The binder covered a largely helical surface of its target, where aromatic and aliphatic side chains lay among charged ones. The target was a DnaB-like helicase N-terminal domain-containing protein from Paenibacillus alvei, or possibly one domain of it. All structures and changes in binding were computed, and none was measured experimentally.

Target sequence: MRRDLLNTELLEAEILGAFFLDPSLVGEVAVTIQPEVFAQPQHRNLLKMIQESYRRQQELSLSTIATVFEKHIGKVGGISYISHLISSTSTTAKLEENVRQLIESDARRKAMALTKEYYAKIRRSSCRWFCRDTGRVLTTYAGYSSKGPASRYDC

Starting minibinder: QSSESFEIYFKIFIGVVEKKPLKFLKELKKYDFTSDSEEAIKKFFEIFLKFRKEYPEEFEEELKKLKKQ

Co-folded model of the target and the binder:
């Protein structure tokens, strides 16, 4: 990860605040984002509420969210937190770039977890053939000669 | 030697995946890696080869990082 979790949290907040600053972006952008892309649970919940407000054909506002989702507003930090998001977001101009960065950050987390998982599988299954084949293939693929015998000991 | 070579190459690959996570996940989605360990390892290795072919400069950059340790 190039940035710490705090930086990701601010990116998420700016994205969510942008939808309140310009609700016309909800149908264009918010509905395309998978909530799981957000690292923070309360931000995932807020995005779901924004998406549901759009499905109900309701214009997004602090008052409509507070009214429609009254029993669940605590899951997103309450009205005060949403008001903070709105006040701390000064522009919508970076919305598409911010969403792209968030999607890439989520992809990086998933990719790193999966490569770690597959590394463990490879270590358990057979160090012998994979270590040998990896070395030969890397040499061959880089344009180096690799026609040596396959009978050398591995690992 | 062979185990050290594998670990070095895998560290390099991880570094390249970190730079290209969406491409990696897209390639991984083509296959179900949960049911057969040997088949999953072969497909993962195919992704590794594809990444080395497509991102040779990134592989070299990661190798240089390891040599500076």
């Amino acid at each position: 990860m190039r940035r710490d979790l705090l930086n990701t949290e601010l990116l998420e907040a700016e994205i969510l605040g942008a939808f309140f600053l310009d609700p016309s972006l909800v149908g264009e952008v918010a509905v395309t984002i998978q909530p799981e892309v957000f690292a923070q649970p309360q931000h995932r919940n807020l995005l779901k509420m924004i998406q549901e407000s759009y499905r109900r054909q309701q214009e997004l506002s602090l008052s409509t969210i507070a009214t429609v989702f009254e029993k669940h507003i605590g899951k997103v930090g309450g009205i005060s937190y949403i008001s903070h998001l709105i006040s701390s977001t000064s522009t919508t101009a970076k919305l598409e770039e911010n969403v792209r960065q968030l999607i890439e950050s989520d992809a990086r987390r998933k990719a790193m977890a999966l490569t770690k998982e597959y590394y463990a599988k490879i270590r358990r299954s057979s160090c012998r053939w994979f270590c040998r084949d990896t070395g030969r293939v890397l040499t061959t693929y880089a344009g180096y000669s690799s026609k040596g015998p396959a009978s050398r000991y591995d690992c | 030697q062979s185990s050290e070579s594998f670990e070095i190459y895998f560290k390099i690959f991880i570094g390249v995946v970190e730079k290209k996570p969406l491409k990696f996940l897209k390639e991984l989605k083509k296959y179900d890696f949960t049911s057969d360990s040997e088949e999953a390892i072969k497909k993962f290795f195919e992704i590794f080869l594809k990444f080395r072919k497509e991102y040779p400069e990134e592989f070299e950059e990661e190798l240089k990082k390891l040599k500076k340790q």

The binder had 69 residues, so any higher residue number belongs to the target. Each candidate was built from the best design so far and compared with it.

Phe6Leu/Tyr31Phe/Phe45Tyr left predicted binding about the same and was not kept. In the binder's first helix, Leu6 still met Tyr119, Ile122 and Phe130 but no longer reached Arg123. In the third, Tyr45 gained a hydrogen bond to Asp133 and lost Thr134. Loop position 31 made no lasting target contact either way.

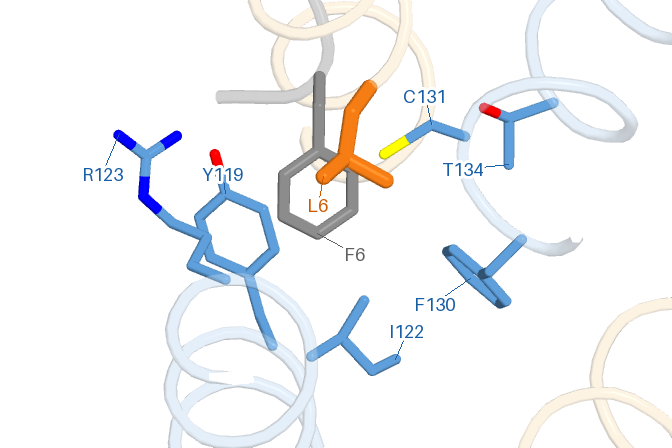
Phe6Leu near Tyr119, Ile122 and Phe130, with the old side chain gray, the new one orange and target residues blue. In every panel, a dashed line is a polar contact in that particular model; the discussion ignores those that don't recur across predictions.

Tyr9Gln/Phe45Lys/Arg52Val was predicted to bind better and became the best design so far. Gln9, in the first helix, kept tyrosine's contacts with Thr134 and Leu138 while adding hydrogen bonds to Thr134 and the backbones of Cys131 and Tyr153. Lys45 formed a salt bridge with Asp133, and position 52 moved from Tyr141 to Val137. The binder shifted, and its Ser5 hydrogen-bonded to the Arg152 backbone. The new polar pairings probably helped, though no edit was tested alone.

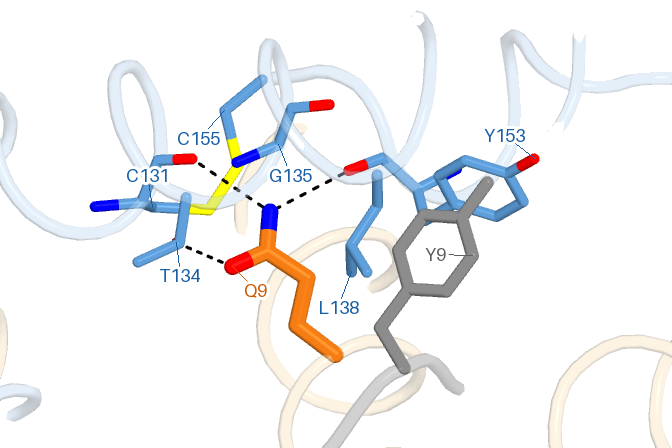
Tyr9Gln beside the target's Cys131, Thr134, Leu138 and Tyr153.

Phe13Thr/Phe44Lys/Leu63Gln was expected to hurt. Phe44, in the third helix, had nestled among Thr115, Tyr118, Tyr119, Ile122 and Phe130. Lysine retained only Tyr118, suggesting that a charge suited this mostly nonpolar patch poorly. Thr13 gained a hydrogen bond to Tyr119, but Gln63 lost Tyr153 and the binder moved.

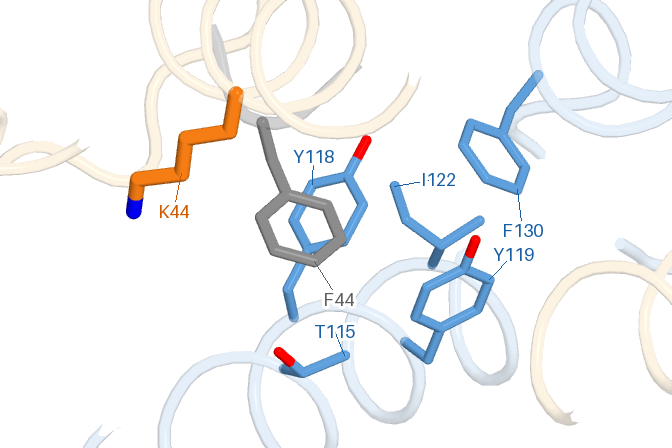
Phe44Lys with the target's Tyr118, Tyr119, Ile122 and Phe130.

By the score, Ser2His/Ser5Thr/Leu25Ile was inferior. His2 reached Arg123 and Cys155, and Ile25 kept leucine's partners. Thr5, however, lost serine's hydrogen bond to the Arg152 backbone, perhaps because its extra methyl group fitted badly against the target's C-terminal loop.

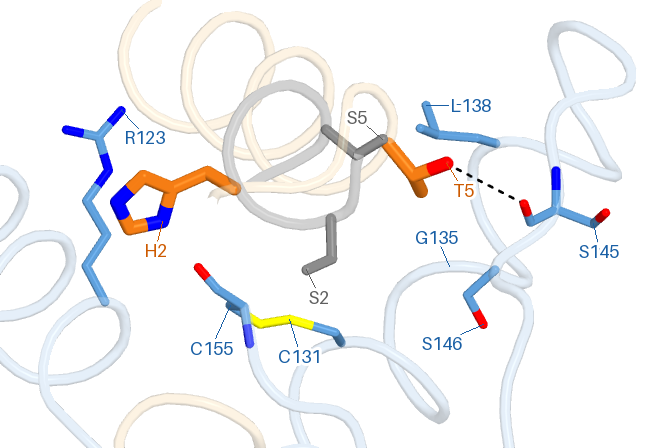
Ser5Thr and Ser2His with the target's Arg123, Leu138 and Cys155.

Ser5Phe/Gln9Val/Ile41Tyr was predicted to destabilize the complex severely. The binder could not be placed reliably, so its new contacts were unknown. The edits removed the hydrogen-bonding side chains at binder positions 5 and 9 and enlarged a third-helix residue that had rested against Ile122, Trp129 and Phe130. Any of these could have mattered.

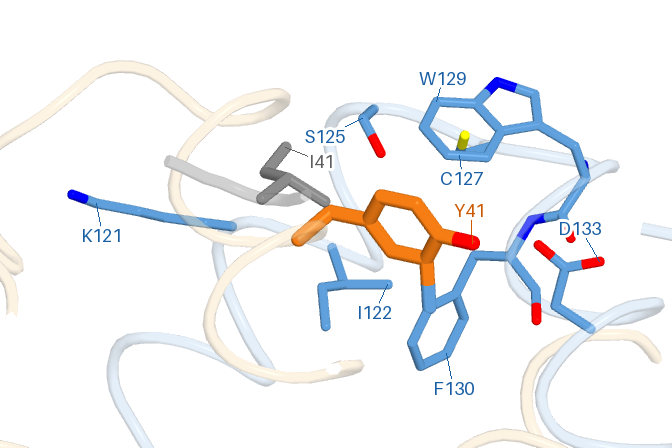
Ile41Tyr with the target's Ile122, Trp129 and Phe130.

Predicted binding was far worse with Phe10Tyr/Lys42Arg/Lys45Phe. Restoring Phe45 preserved contact with Trp129 and Phe130 but removed the salt bridge to Asp133, a plausible part of the cost. Tyr10 lost Lys116, while Arg42 stayed on Trp129. The binder also shifted, and its Ser5 let go of Arg152.

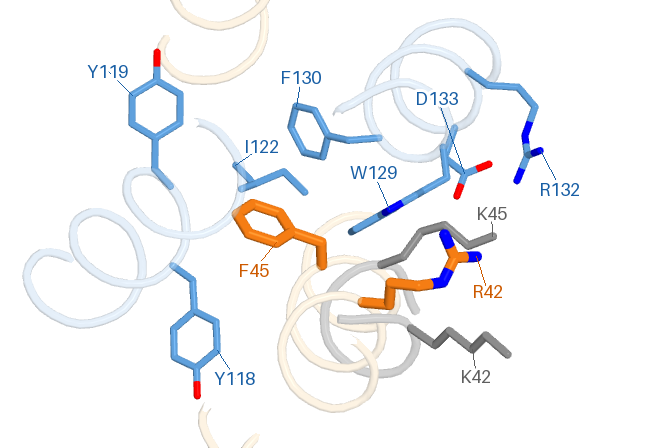
Lys45Phe and Lys42Arg near the target's Trp129, Phe130 and Asp133.

The candidate Phe10Tyr/Phe13Tyr/Phe59Leu was predicted to bind worse. In the first helix, Tyr10 lost Thr115, and Tyr13 left Tyr119 to hydrogen-bond with the Thr134 backbone. Leu59 kept Leu138 and added Tyr141. The added hydroxyls may have disturbed packing more than the new bond repaid.

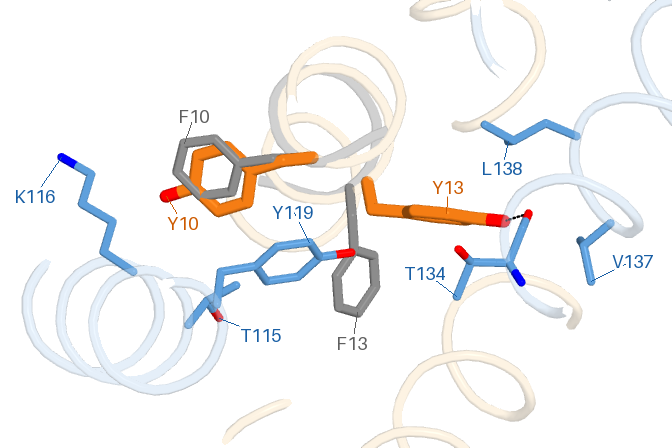
Phe10Tyr and Phe13Tyr among the target's Thr115, Tyr119 and Thr134.

Gln9Met/Phe10Ala/Phe24Tyr was greatly inferior by the score. Met9 stayed against Thr134 and Leu138 but lacked glutamine's amide and its hydrogen bonds. Ala10 gave up Thr115 and Lys116, retaining only Tyr119. A new hydrogen bond from Tyr24, in the second helix, to Thr115 apparently could not compensate.

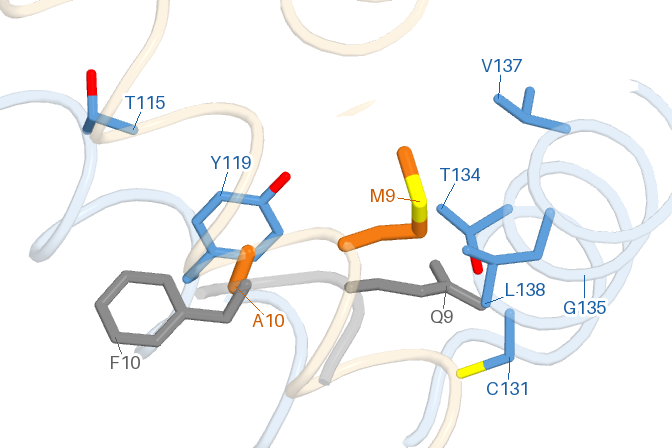
Gln9Met and Phe10Ala with the target's Tyr119, Thr134 and Leu138.

Lys19Arg/Glu38Ala/Lys42Val was predicted to destabilize the complex. Glu38, in the third helix, had hydrogen-bonded to Trp129, whereas alanine made no lasting contact. Val42 still met Trp129, and Arg19 only grazed Glu104. The missing bond may have contributed, along with those lost by the binder's Ser5 and Gln9 to the target's C-terminal loop.

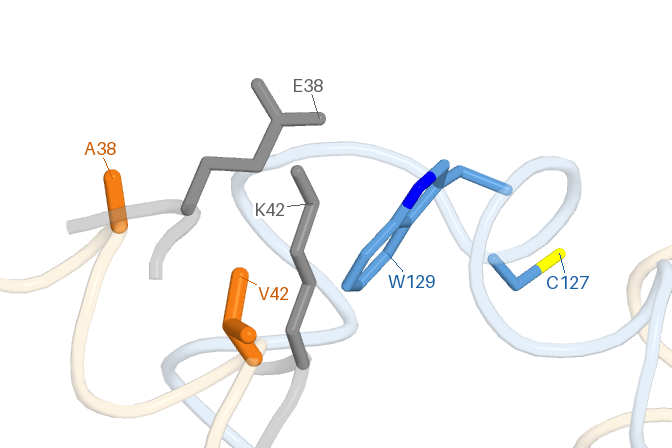
Lys42Val and Glu38Ala beside the target's Cys127 and Trp129.

Phe10Ile/Phe13Ile/Leu25Lys was expected to hurt badly, and no dependable arrangement of the complex emerged. Both phenylalanines had touched Tyr119, while Leu25 had covered Ala107, Lys110 and Ala111. Removing the rings and bringing a positive charge near Lys110 were both plausible liabilities.

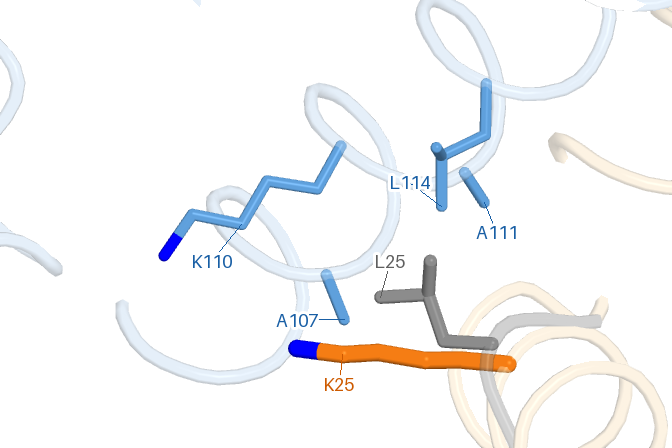
Leu25Lys with the target's Ala107, Lys110, Ala111 and Leu114.

Ser2Pro/Ile14Met/Leu22Phe was predicted to stabilize the complex and was carried forward as the best design so far. In the second helix, Leu22 had met only Ala107, but the larger Phe22 also covered Ile103 and Glu104. Near the N terminus, Pro2 settled against Arg123, while Met14 kept Met112 and Thr115 and dropped Lys116. Broader packing was a likely reason, though the credit could not be divided.

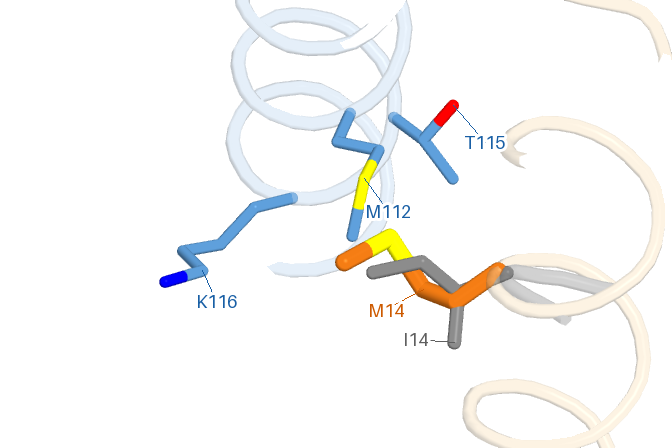
Ile14Met beside the target's Met112, Thr115 and Lys116.

With Val17Glu/Glu18Asp/Glu60Tyr, the design was predicted to bind much worse. Late in the first helix, position 17 lost Ala111 and position 18 lost Arg108 and Met112. Tyr60 hydrogen-bonded to Tyr144, but the binder was displaced, its Gln9 now touching the target's Thr32. Replacing nonpolar Val17 with a carboxylate may have helped unseat it.

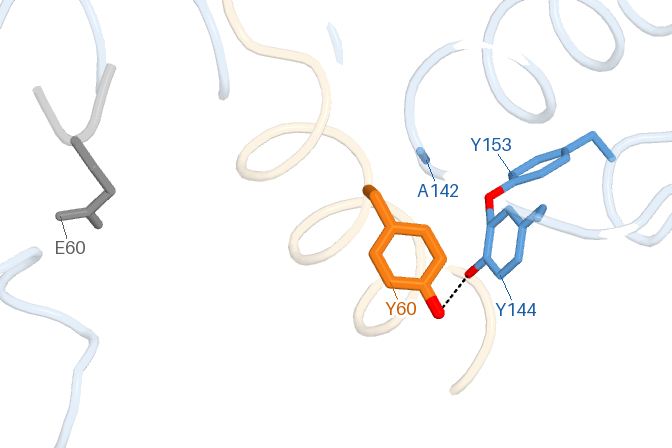
Glu60Tyr near the target's Ala142, Tyr144 and Tyr153, with the old binder laid onto the new pose.

Glu4Ser/Phe22Ile/Phe48Glu was far inferior by the score. Ile22 only brushed the patch that phenylalanine had covered. In the third helix, Glu48 exchanged packing against Thr134 and Leu138 for a hydrogen bond to Tyr119. Since Glu4 had hardly touched the target, the loss of the two rings seemed the likelier cause.

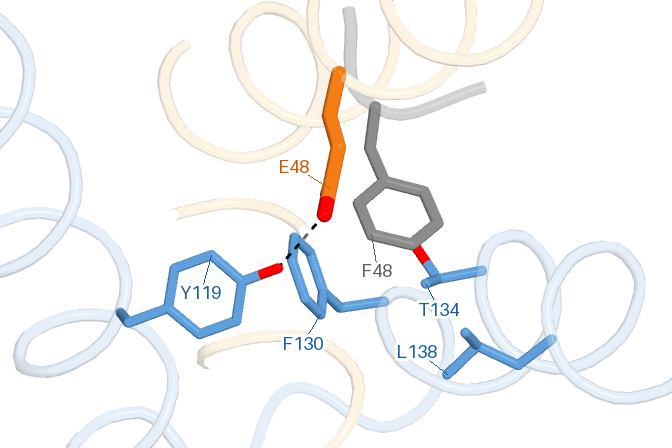
Phe48Glu among the target's Tyr119, Phe130, Thr134 and Leu138.

Glu4Asp/Glu7Ser/Leu49Glu was expected to hurt binding. Glu49, in the third helix, still touched Val137 but brought a negative charge close to Asp133, which probably repelled it. Ser7 lost glutamate's salt bridge to Arg123, and Asp4 had no regular partner.

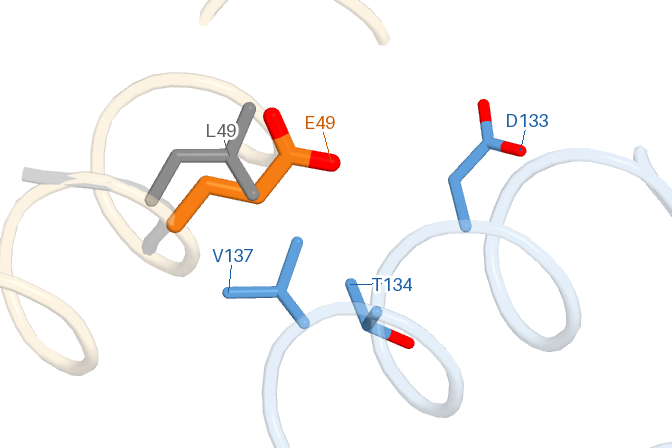
Leu49Glu near the target's Asp133, Thr134 and Val137.

Glu7Val/Met14Ile/Glu18Ser made little difference to predicted binding and was not adopted. Ile14 regained Lys116, and Ser18 kept Arg108 and Met112, adding a backbone hydrogen bond to the former. Val7 abandoned the salt bridge to Arg123, so that bridge was either dispensable or offset by the other first-helix edits.

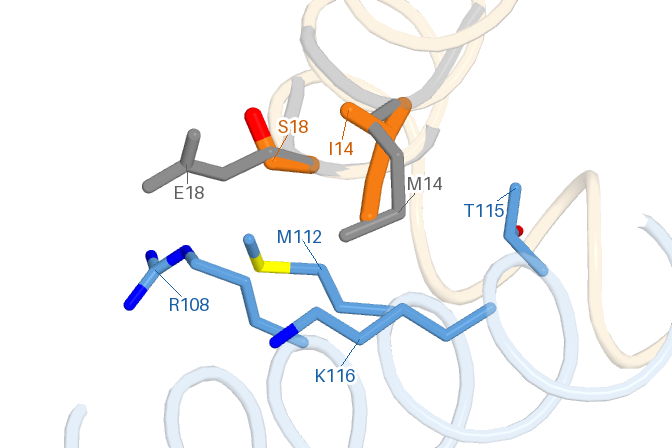
Glu18Ser and Met14Ile with the target's Arg108, Met112 and Lys116.

A large loss of complex stability was predicted for Phe22Tyr/Glu38Ser/Phe44Ile. The binder's placement was too uncertain for contacts to explain it. The edits added a hydroxyl near Ile103, shortened the side chain that had hydrogen-bonded to Trp129, and took a ring out of the patch around Tyr118 and Phe130.

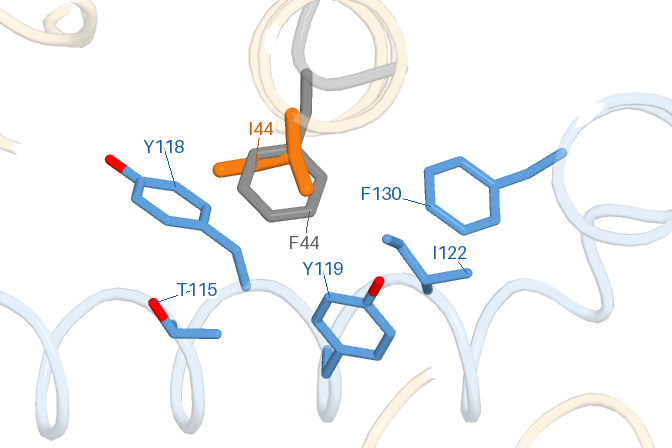
Phe44Ile with the target's Tyr118, Tyr119, Ile122 and Phe130.

Glu7Arg/Gln9Val/Glu60Lys was inferior by the score. Val9 retained only Leu138, losing the hydrogen bonds to Cys131, Thr134 and Tyr153. Arg7 could not pair with the like-charged Arg123, and Lys60, in the fourth helix, met Tyr141. Because an earlier candidate had tolerated losing Glu7, the loss of Gln9 was the stronger suspect.

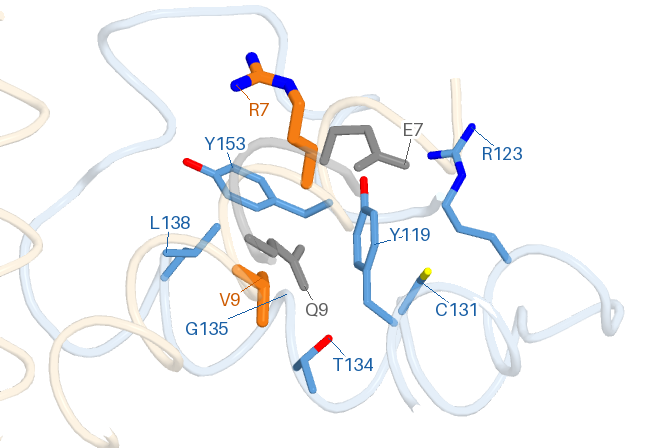
Gln9Val and Glu7Arg with the target's Arg123, Cys131, Thr134 and Tyr153.

Much worse binding was predicted for Glu7Phe/Glu18Asp/Lys53Leu. Phe7 traded the Arg123 salt bridge for contact with Tyr119, Asp18 gained a salt bridge to Arg108, and Leu53 lost a faint contact with Tyr141. The binder's Phe13 left Tyr119, possibly through crowding, but the contacts did not readily explain so large a drop.

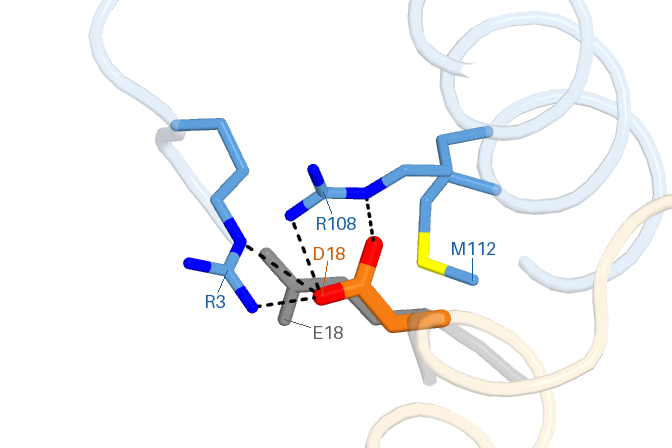
Glu18Asp beside the target's Arg108 and Met112.

Phe10Trp/Phe33Trp/Lys42Val was expected to hurt greatly. Trp33, in a loop, kept Tyr118, and Val42 kept Trp129. Trp10 reached Ile122 and Phe130, while the binder's Phe13 lost Tyr119 and its Gln9 lost the bond to Cys131. The bulkier indole may have gained contacts at its neighbors' expense.

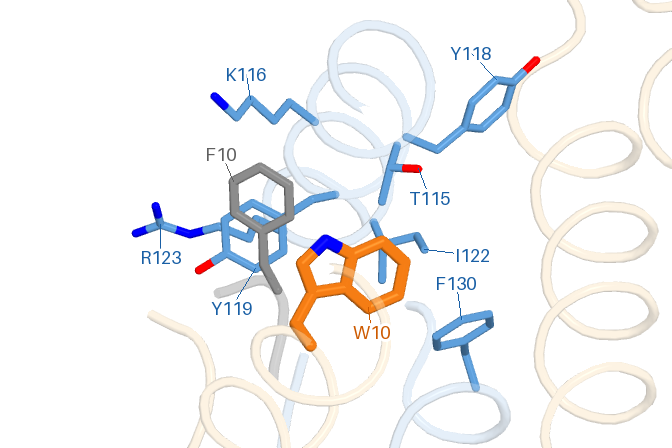
Phe10Trp among the target's Thr115, Tyr119, Ile122 and Phe130.

The best design overall combined Tyr9Gln/Phe45Lys/Arg52Val with Ser2Pro/Ile14Met/Leu22Phe. It was predicted to bind far better than the start, and its interface was modelled with confidence.

Final sequence: QPSESFEIQFKIFMGVVEKKPFKFLKELKKYDFTSDSEEAIKKFKEIFLKFVKEYPEEFEEELKKLKKQ

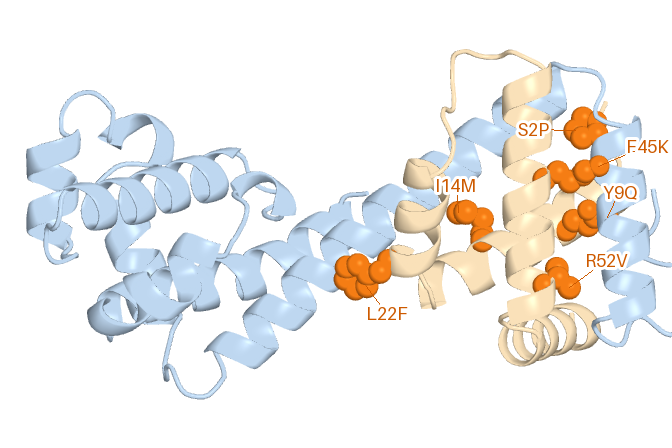
The final complex, with the target pale blue, the binder pale orange and side chains that differ from the start as orange spheres.

The predictions favored a binder with a nonpolar center and well-matched polar contacts around it, although every preference was inferred from edits made in groups. Phenylalanines at binder positions 10, 13 and 44 covered the area around the target's Tyr119, and Phe48 lay against Thr134 and Leu138. The binder's Val17, Phe22 and Leu25 extended this packing along the target helix from Ile103 to Ala111, and position 14 appeared to accept methionine or isoleucine. The favored polar residues were a small Ser5 bonding to the Arg152 backbone, Gln9 linking Cys131, Thr134 and Tyr153, Glu38 beside Trp129, and a positive Lys45 opposite Asp133.

The predictions disfavored candidates that put charges at the nonpolar binder positions 17, 25, 44 and 48, set an acid at 49 near Asp133, or replaced Gln9 with a hydrophobic residue. Every candidate that altered Phe10, whether to something smaller, larger or more polar, also fell behind. New hydrogen bonds looked most promising where they preserved the existing packing.